# Designing a minibinder against a Pseudomonadota thioesterase domain-containing protein

Target, thioesterase domain-containing protein (possibly one domain of a longer chain): MNKQSTAKPFTWPLRVYYEDTDAQGLVYYANYFKFMERARTEWLRSLGVEQDVLLYEQRRLFVVIKTSCEFLVPAKFNDEIVATAALSDLSRATFAMEQNIFRNNLDGELLCRGTTKAAFLNADTLRPIRVPADLFEDSKS

Starting minibinder, 75 residues: ELALRLDYIRVKDMKRVGGAVKSVDLDVLEPEPMSGDRIVAFLKSVDRDPSAPRRWSDEEERKLNDRIESEVDDD

A model of the two together, with the target as the first chain:
């Protein structure tokens, strides 16, 4: 085992519903990008970043500029899956993540392996702006 | 013409085996946070008409990367 592989990734549990599947009951491959998005959204939320506040109050947003996925084993209707998000790079105006999908839990079958790169923008001009280093620090109540 | 703001999606690479999609690599610029649904709609359109051009040129990719890296002004 890769021991806790790089830092324990953020995880988000999901269930596959019929709306996610094709006629064969398997997840239509493009829907994995929606699962990845949910994981990133909840990862940001866990750090105290509420994207509606970020956009509507602060006029800033993250935009995916590159994303990739390898589809290894299909998920099927009623599967429980875990989508992950782990920061792999932080640059001036971008961040990148490794994102995987496992059946059941992190020790389960790897279903999808992917990456996401997002840019931080001024929402009014759409120009890139610096990702504040403290944006990804844990938020405390 | 707002769709022409470079907020659409390009297939950088896609691998199929026997009709099954095994991997997808996308360049995306989306001005709104609903990128997942847009990605799904885009890929559905690719599946319906795989011959339609949906690739950006190397120059367009360079312009995007240059804009991201060179126009960061908030420091």
């Amino acid at each position: 085992m890769n021991k806790q592989s790089t830092a324990k990734p953020f995880t988000w549990p999901l269930r596959v519903y019929y709306e996610d599947t094709d006629a064969q009951g398997l997840v239509y491959y493009a829907n994995y990008f929606k699962f990845m998005e949910r994981a990133r959204t909840e990862w940001l939320r866990s750090l105290g970043v509420e994207q509606d506040v970020l956009l509507y109050e602060q006029r800033r947003l993250f935009v995916v500029i590159k994303t990739s996925c390898e589809f290894l084993v299909p998920a099927k209707f009623n599967d429980e899956i875990v989508a992950t998000a782990a920061l792999s790079d932080l640059s001036r105006a971008t961040f990148a993540m490794e994102q995987n999908i496992f059946r059941n839990n992190l020790d389960g079958e790897l279903l999808c392996r992917g990456t996401t790169k997002a840019a931080f923008l001024n929402a009014d001009t759409l120009r890139p702006i610096r990702v504040p280093a403290d944006l990804f620090e844990d938020s405390k109540s | 013409e707002l769709a022409l703001r470079l907020d659409y999606i390009r297939v950088k690479d896609m691998k199929r085996v026997g009709g099954a999609v095994k991997s997808v690599d996308l360049d995306v610029l989306e001005p709104e946070p609903m990128s997942g649904d847009r990605i799904v709609a885009f890929l559905k359109s690719v599946d319906r008409d795989p011959s339609a051009p949906r690739r950006w040129s190397d120059e367009e990719e360079r312009k995007l990367n240059d804009r991201i890296e060179s126009e960061v002004d908030d420091d």

The target belongs to a family whose members typically hydrolyse thioester bonds. Every structure and every outcome on this page comes from computation, not from a measurement, so whether any of these designs really binds is unknown.

The site combines a helical face with the exposed edge of a strand. The helical face includes the target's Tyr29, Ala30, Phe33, Lys34 and Glu37, with Tyr28 just before it. The strand runs from Leu61 to Phe71 and is mostly nonpolar, but Lys66 puts a positive charge in its middle and Glu70 a negative one near its end. Leu121, Leu126 and Pro128 add a further nonpolar patch, with Arg92 nearby.

The starting binder meets this site with three elements. Its second strand, around Val21 to Pro31, lines up beside the target strand through backbone hydrogen bonds to Thr67, Cys69, Phe71 and Ile65. Its first helix, with Ile39, Val40, Leu43 and Asp47, lies against the target's helical face. Its second helix places Glu61 near Lys66, and Ile68 and Val72 near the target's Pro128.

Each candidate below carries one substitution, made on the best design so far.

## 1. p.Asp47Glu

This substitution sits on the binder's first helix and keeps the negative charge while lengthening the side chain. Predicted affinity decreases, and the starting design remains the best so far. Asp47 hydrogen-bonds to the target's Tyr28 and Tyr29 and rests against Tyr29. Glu47 keeps both hydrogen bonds and also touches Tyr28, so the local contacts don't explain the loss. One possibility is that the longer side chain fits less comfortably in the same space.

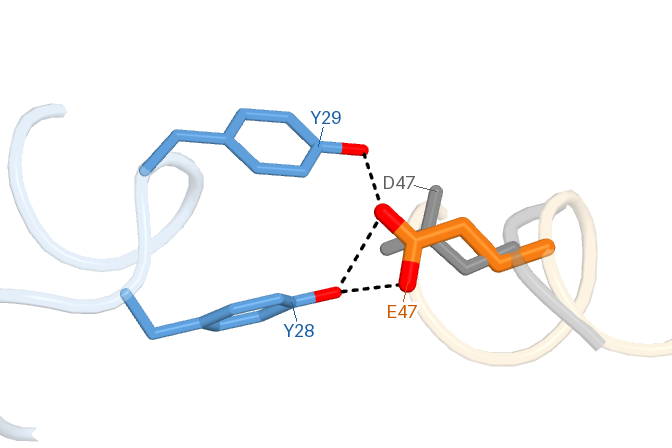
p.Asp47Glu beside the target's Tyr28 and Tyr29, with the old side chain in gray, the new one in orange and the target's residues in blue. Here and below, any dashes link polar atoms that lie close in one sampled model; some don't hold up in repeat predictions, and the text doesn't count them.

## 2. p.Ile39Trp

Also on the first helix, this candidate replaces a medium-sized nonpolar residue with the largest aromatic one. It underperforms the best design so far by a wide margin in silico and is not carried forward. Ile39 sits against the target's Phe33. Trp39 keeps that neighbour and reaches Val64 and Thr67 as well, while the binder's Leu26 newly meets Phe33. More contact does not mean a better prediction here, perhaps because the large ring system is too bulky for the space.

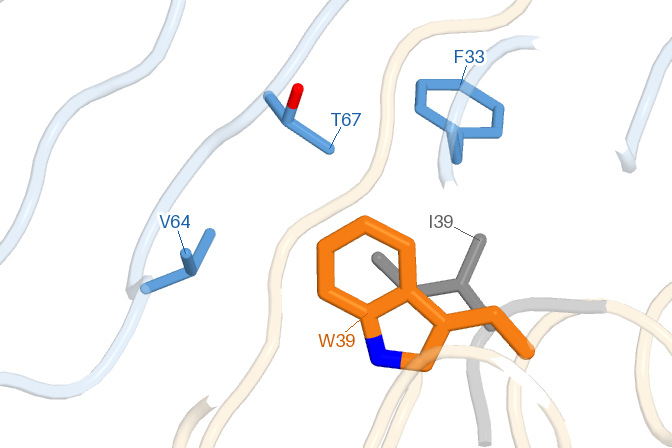
p.Ile39Trp with the target's Phe33, Val64 and Thr67.

## 3. p.Asp27Asn

Position 27 lies on the binder's second strand, and the substitution exchanges a charged side chain for a neutral one of similar size. The modelled interface deteriorates sharply, so the starting design stays in place. Asp27 forms a salt bridge with the target's Lys66. For Asn27 the model settles on no reliable placement. The likely reason is charge: asparagine is polar, but it cannot pair with lysine as an ion.

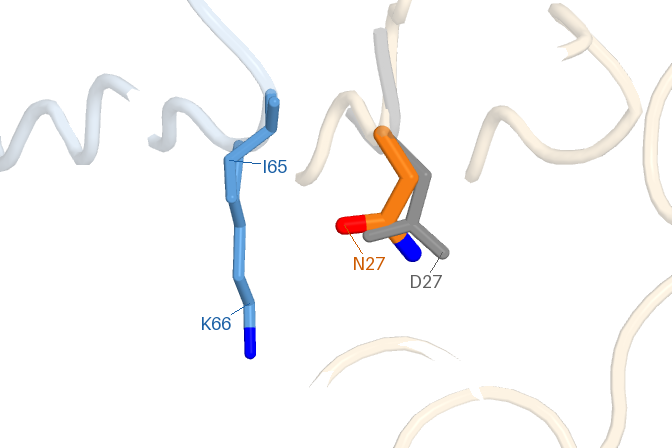
p.Asp27Asn near the target's Ile65 and Lys66.

## 4. p.Leu29Gln

Further along the same strand, a nonpolar leucine becomes a polar glutamine. This candidate is expected to be a much weaker binder, and the best design so far does not change. Leu29 covers the target's Val63, in a stretch rich in nonpolar side chains. Gln29 has no trustworthy modelled position, so its new contacts can't be read. A polar amide is probably a poor substitute for leucine beside valine.

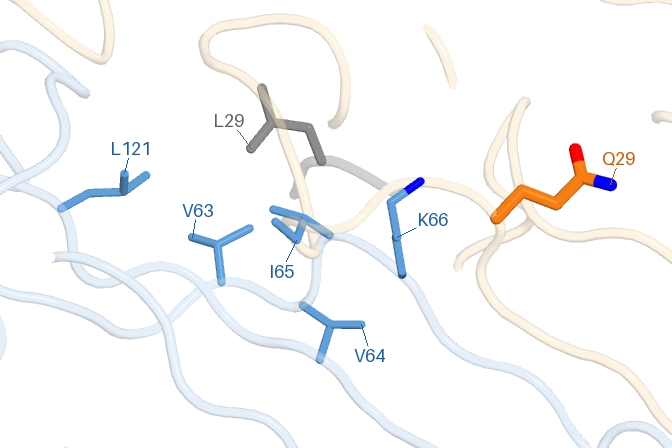
p.Leu29Gln, the variant laid onto the earlier design's pose, with the target's Val63, Val64, Ile65, Lys66 and Leu121.

## 5. p.Lys22Tyr

Near the start of the second strand, a flexible, charged lysine gives way to a bulky aromatic tyrosine. Predicted binding is far weaker, and the candidate is set aside. Lys22 contributes through its backbone, which hydrogen-bonds to the backbone of the target's Phe71; its side chain has no listed role. The model gives no dependable arrangement for Tyr22. Since the original contact belongs to the backbone, the bulk of the new ring is a more plausible problem than a lost side-chain interaction.

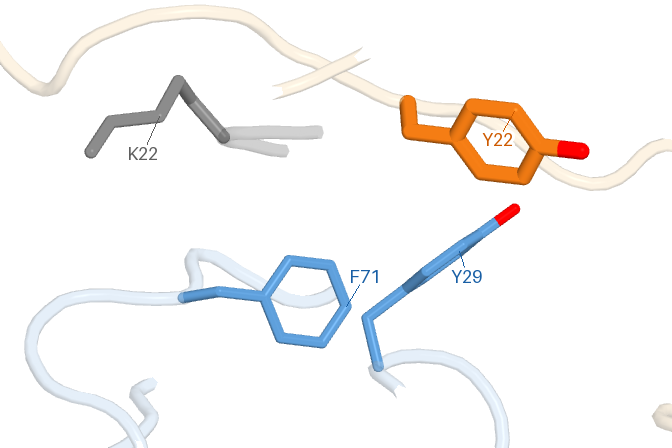
p.Lys22Tyr, the variant laid onto the earlier design's pose, with the target's Tyr29 and Phe71.

## 6. p.Ser23Tyr

The neighbouring strand residue, a small serine, is replaced by tyrosine. In silico, this candidate falls far behind the best design so far, which is retained. Ser23 sits against the target's Glu70. Tyr23 cannot be placed with confidence, so there is no new contact to compare. Size is the obvious difference, and a large ring may not fit where a small side chain lay close to the target.

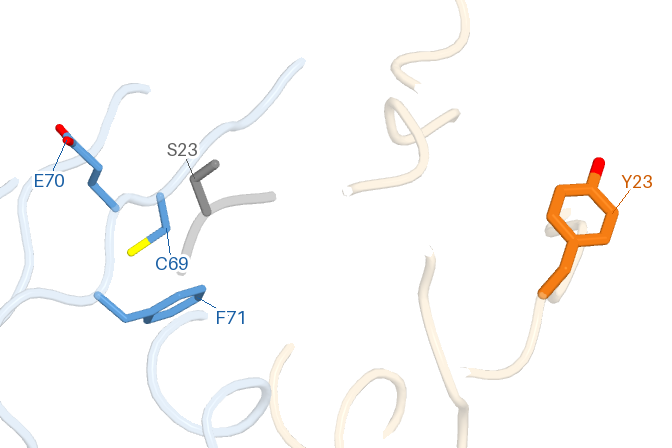
p.Ser23Tyr, the variant laid onto the earlier design's pose, with the target's Cys69, Glu70 and Phe71.

## 7. p.Glu32Met

This substitution falls at the beginning of the first helix, where a negatively charged side chain becomes a nonpolar one. The modelled interface improves, and p.Glu32Met is carried forward as the best design so far. Glu32 makes only slight contact with the target's Leu61. Met32 lies lightly against Val63, Val64 and Leu126 instead. Although these contacts are loose, a nonpolar side chain plausibly suits such neighbours better than a charged one.

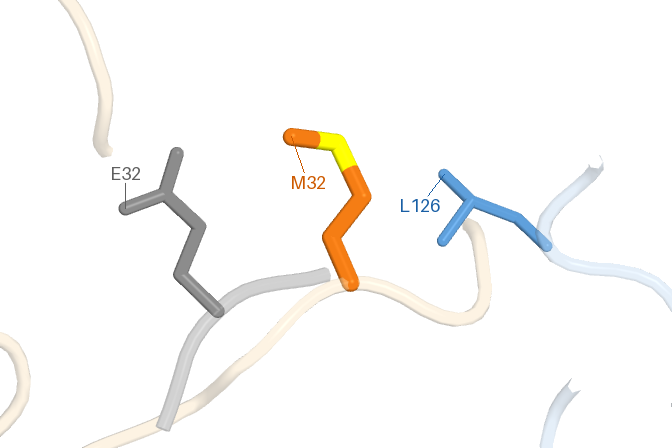
p.Glu32Met, the old binder laid onto the new pose, with the target's Leu126.

## 8. p.Pro31Val

Next to the new Met32, proline is exchanged for valine, another nonpolar residue. Predicted affinity drops steeply, and the design with Met32 remains the one to beat. Pro31 rests on the target's Leu121, whereas Val31 rests on Leu126. One leucine contact replaces another, so the contacts alone don't account for so large a loss. Proline's ring makes the backbone stiffer than valine does, and losing that stiffness may matter.

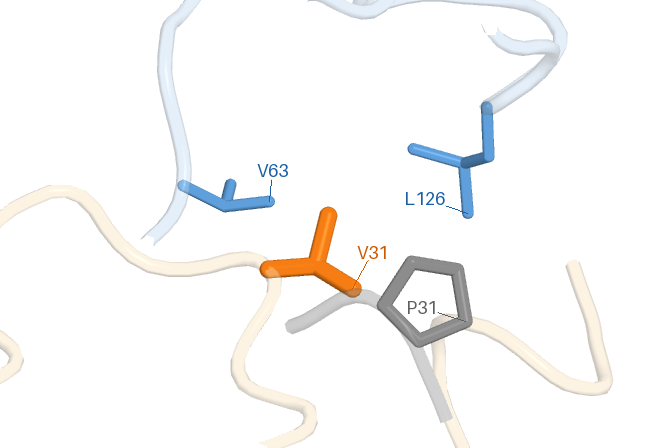
p.Pro31Val, the old binder laid onto the new pose, with the target's Val63 and Leu126.

## 9. p.Leu26Phe

In the middle of the second strand, leucine becomes the larger, aromatic phenylalanine. The candidate is predicted to bind far more weakly, so nothing is carried forward. Leu26 pairs with the target's Thr67 through the backbone and also packs against it. Phe26 preserves both interactions and adds Phe33. Elsewhere, the binder's Leu6 gains Val63, Leu29 gains Ile65, and the backbone of Asp73 bonds to that of Pro128. None of these gains explains the decline; the extra bulk may strain a position where leucine already fits.

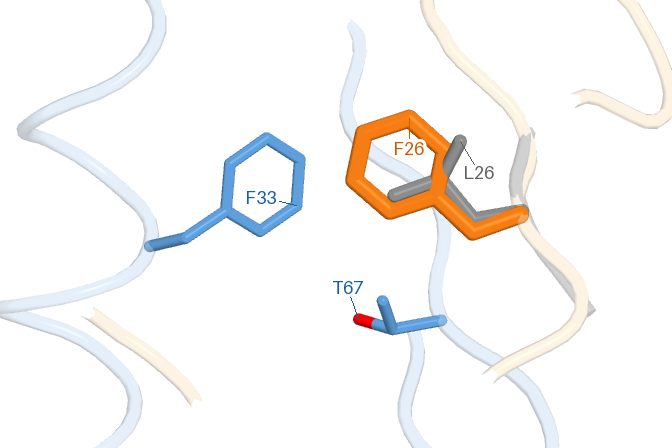
p.Leu26Phe with the target's Phe33 and Thr67.

## 10. p.Val28Asn

Two residues further on, a nonpolar valine is swapped for a polar asparagine. The modelled interface deteriorates greatly, and the best design so far holds its place. Val28 makes a backbone hydrogen bond with the target's Ile65 and sets its side chain against the same residue. With Asn28, no convincing pose emerges. Polarity is the likeliest fault, because an amide is a poor match for isoleucine.

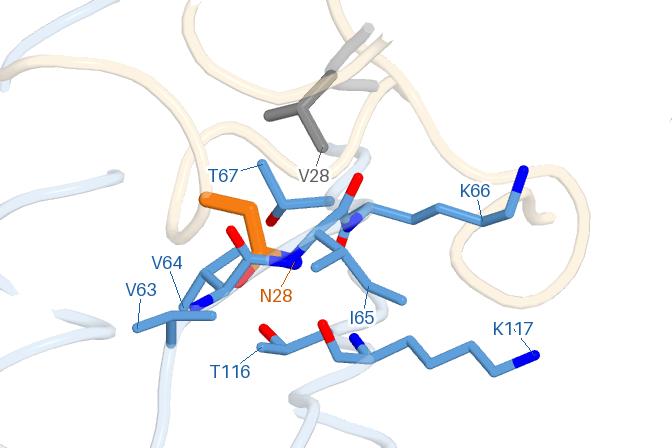
p.Val28Asn, the variant laid onto the earlier design's pose, with the target's Val63, Val64, Ile65, Lys66, Thr67, Thr116 and Lys117.

## 11. p.Asn65Phe

On the binder's second helix, a polar asparagine is replaced by a large aromatic residue. This candidate outperforms its predecessor in silico and becomes the best design so far, now with both Met32 and Phe65. Asn65 has no steady contact with the target, while Phe65 packs against the target's Ile65. The binder's Leu29 also meets Val63, Leu64 meets Leu126, and Ile68 meets Leu121, although the backbone hydrogen bond from Gly36 to Glu37 disappears. The gain plausibly comes from placing a nonpolar ring beside a nonpolar residue.

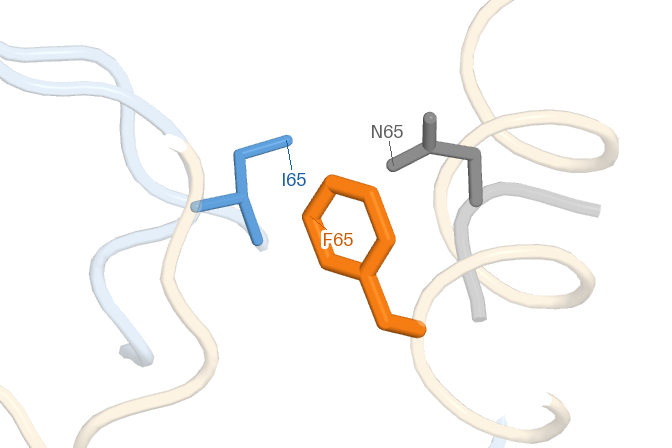
p.Asn65Phe, the old binder laid onto the new pose, with the target's Ile65.

## 12. p.Gly36Ala

Back on the first helix, glycine gains a single methyl group by becoming alanine. Predicted binding is weaker, and the design with Met32 and Phe65 is kept. Gly36 passes close to the target's Phe33, Lys34 and Glu37 with little real contact. Ala36 touches all three more firmly, and its backbone hydrogen-bonds to Glu37. On paper that looks favourable, so the contacts leave the result unexplained. Slight crowding by the added methyl is one possibility.

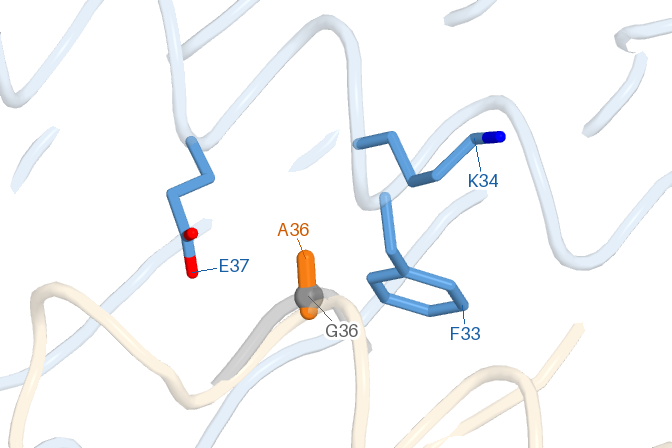
p.Gly36Ala with the target's Phe33, Lys34 and Glu37.

## 13. p.Asp27Asn, on the newer background

The substitution from candidate 3 returns, this time alongside Met32 and Phe65. It again underperforms, though by a smaller margin than before, and Asp27 stays. The salt bridge with the target's Lys66 is lost, and Asn27 only grazes Ile65 and Lys66. The binder's Glu61 now pairs with Lys66, Phe65 leans on that lysine, and Ile68 shifts to Ile65. Meanwhile Leu29 loses Val63, Leu64 loses Leu126 and Ile68 loses Leu121. The missing charge at position 27 again offers the simplest explanation, even with Glu61 partnering the lysine.

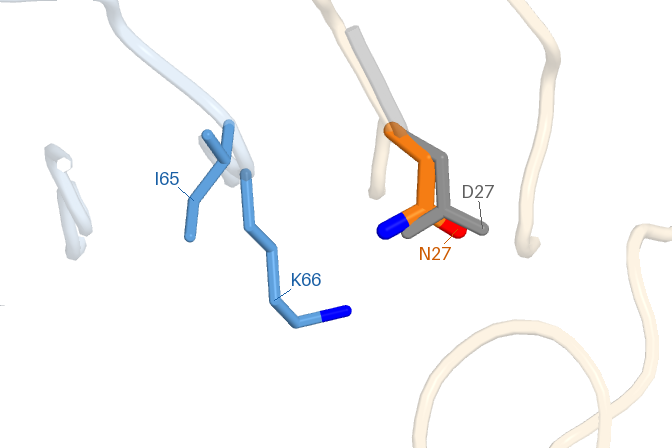
p.Asp27Asn with the target's Ile65 and Lys66.

## 14. p.Val28Ile

Position 28 is revisited with isoleucine, which is nonpolar like valine and slightly larger. Predicted affinity is essentially unchanged, so the substitution is not adopted. Both residues sit against the target's Val64 and Ile65, and both keep the backbone hydrogen bond with Ile65. With the same character and the same contacts, a level result is unsurprising.

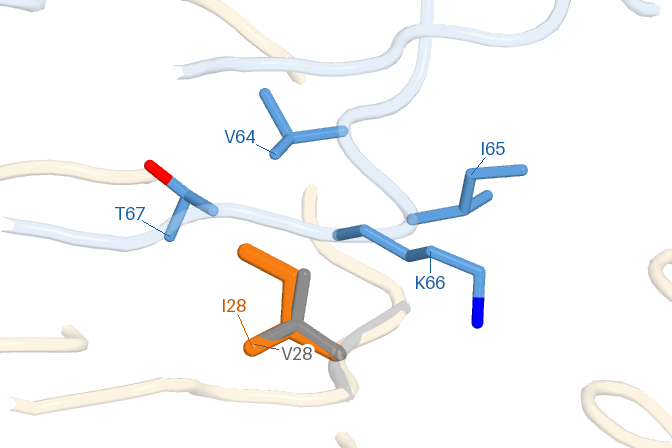
p.Val28Ile with the target's Val64, Ile65, Lys66 and Thr67.

## 15. p.Lys22Leu

Here the strand's Lys22 becomes leucine, which removes a positive charge without adding an aromatic ring. The candidate performs on a par with the best design so far in silico, and Lys22 is retained. The backbone hydrogen bond with the target's Phe71 is the listed contact before and after. The lysine's charge therefore seems to contribute little to the prediction.

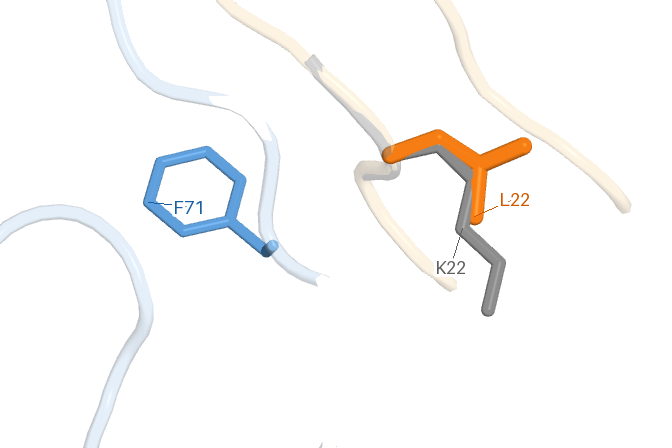
p.Lys22Leu with the target's Phe71.

## 16. p.Leu64Gln

On the second helix, beside Phe65, a nonpolar leucine is replaced by polar glutamine. The modelled interface neither improves nor deteriorates noticeably, and Leu64 stays. Leu64 packs against the target's Leu126, while Gln64 has only a loose hold on it. At the binder's far end, the backbone of Glu71 gains a hydrogen bond to Arg92 and Glu71 also touches Arg127, but Asp75 moves off Arg92. These small gains and losses may roughly cancel.

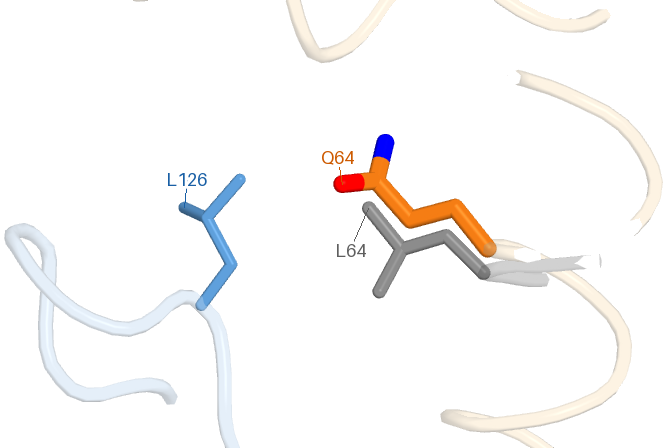
p.Leu64Gln with the target's Leu126.

## 17. p.Phe65Glu

The last candidate replaces the aromatic Phe65 with a negatively charged glutamate. It is expected to be a weaker binder, so Phe65 is kept. Phe65 packs against the target's Ile65; Glu65 instead forms a salt bridge with Lys66. The binder's Glu69 loses its own salt bridge with that lysine, Leu64 leaves Leu126, and Ile68 leaves Leu121, while Val72 gains Arg92. The new charge pair apparently doesn't make up for the lost nonpolar contact.

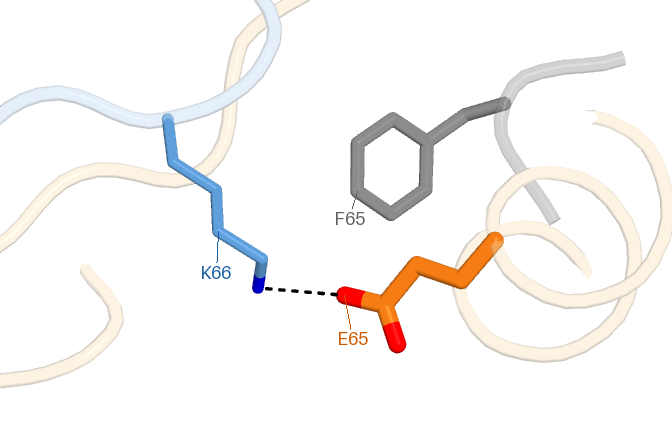
p.Phe65Glu, the old binder laid onto the new pose, with the target's Lys66.

## The best design overall

The best design overall is the starting binder with p.Glu32Met and p.Asn65Phe, and it is predicted to bind far more strongly than the start. In its modelled complex, Met32 settles against the target's Arg40, Phe62, Val64 and Phe95, and Phe65 covers Ile65. Asp27 and Glu69 both pair with Lys66.

Final design: ELALRLDYIRVKDMKRVGGAVKSVDLDVLEPMPMSGDRIVAFLKSVDRDPSAPRRWSDEEERKLFDRIESEVDDD

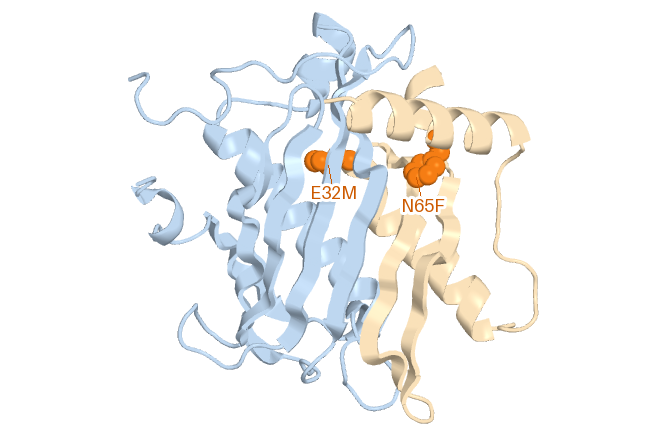
The whole final complex, with the target in pale blue, the binder in pale orange and the side chains that differ from the start shown as orange spheres.

## What this target wants from a binder

The predictions favor a binder strand that pairs with the target's edge strand and matches its side chains one by one. Opposite Lys66, position 27 wants a negative charge: neutral asparagine loses on both backgrounds. Positions 28 and 29 want nonpolar side chains. Valine and isoleucine do equally well at 28, while polar replacements at either position fare badly. Leucine at 26 and serine at 23 are best left at their present size, since larger aromatic residues there are predicted to be costly. Position 22 tolerates lysine or leucine, but not tyrosine. Proline is favored over valine at 31, for reasons the contacts don't settle.

On the first helix, the predictions favor nonpolar methionine over glutamate at 32, glycine over alanine at 36, isoleucine over tryptophan at 39, and aspartate over glutamate at 47 beside the target's Tyr28 and Tyr29. On the second helix, position 65 rewards an aromatic, nonpolar residue over a polar or charged one, while position 64 accepts either leucine or glutamine.

The main things to avoid are polar side chains facing the nonpolar strand, loss of the charge opposite Lys66, and added bulk where the fit is already close. Extra contacts are not a reliable guide, as tryptophan at 39, phenylalanine at 26 and alanine at 36 all show. Val21, Val24, Val40 and Leu43 also line the modelled interface, but no substitution tests them here, so their importance remains open.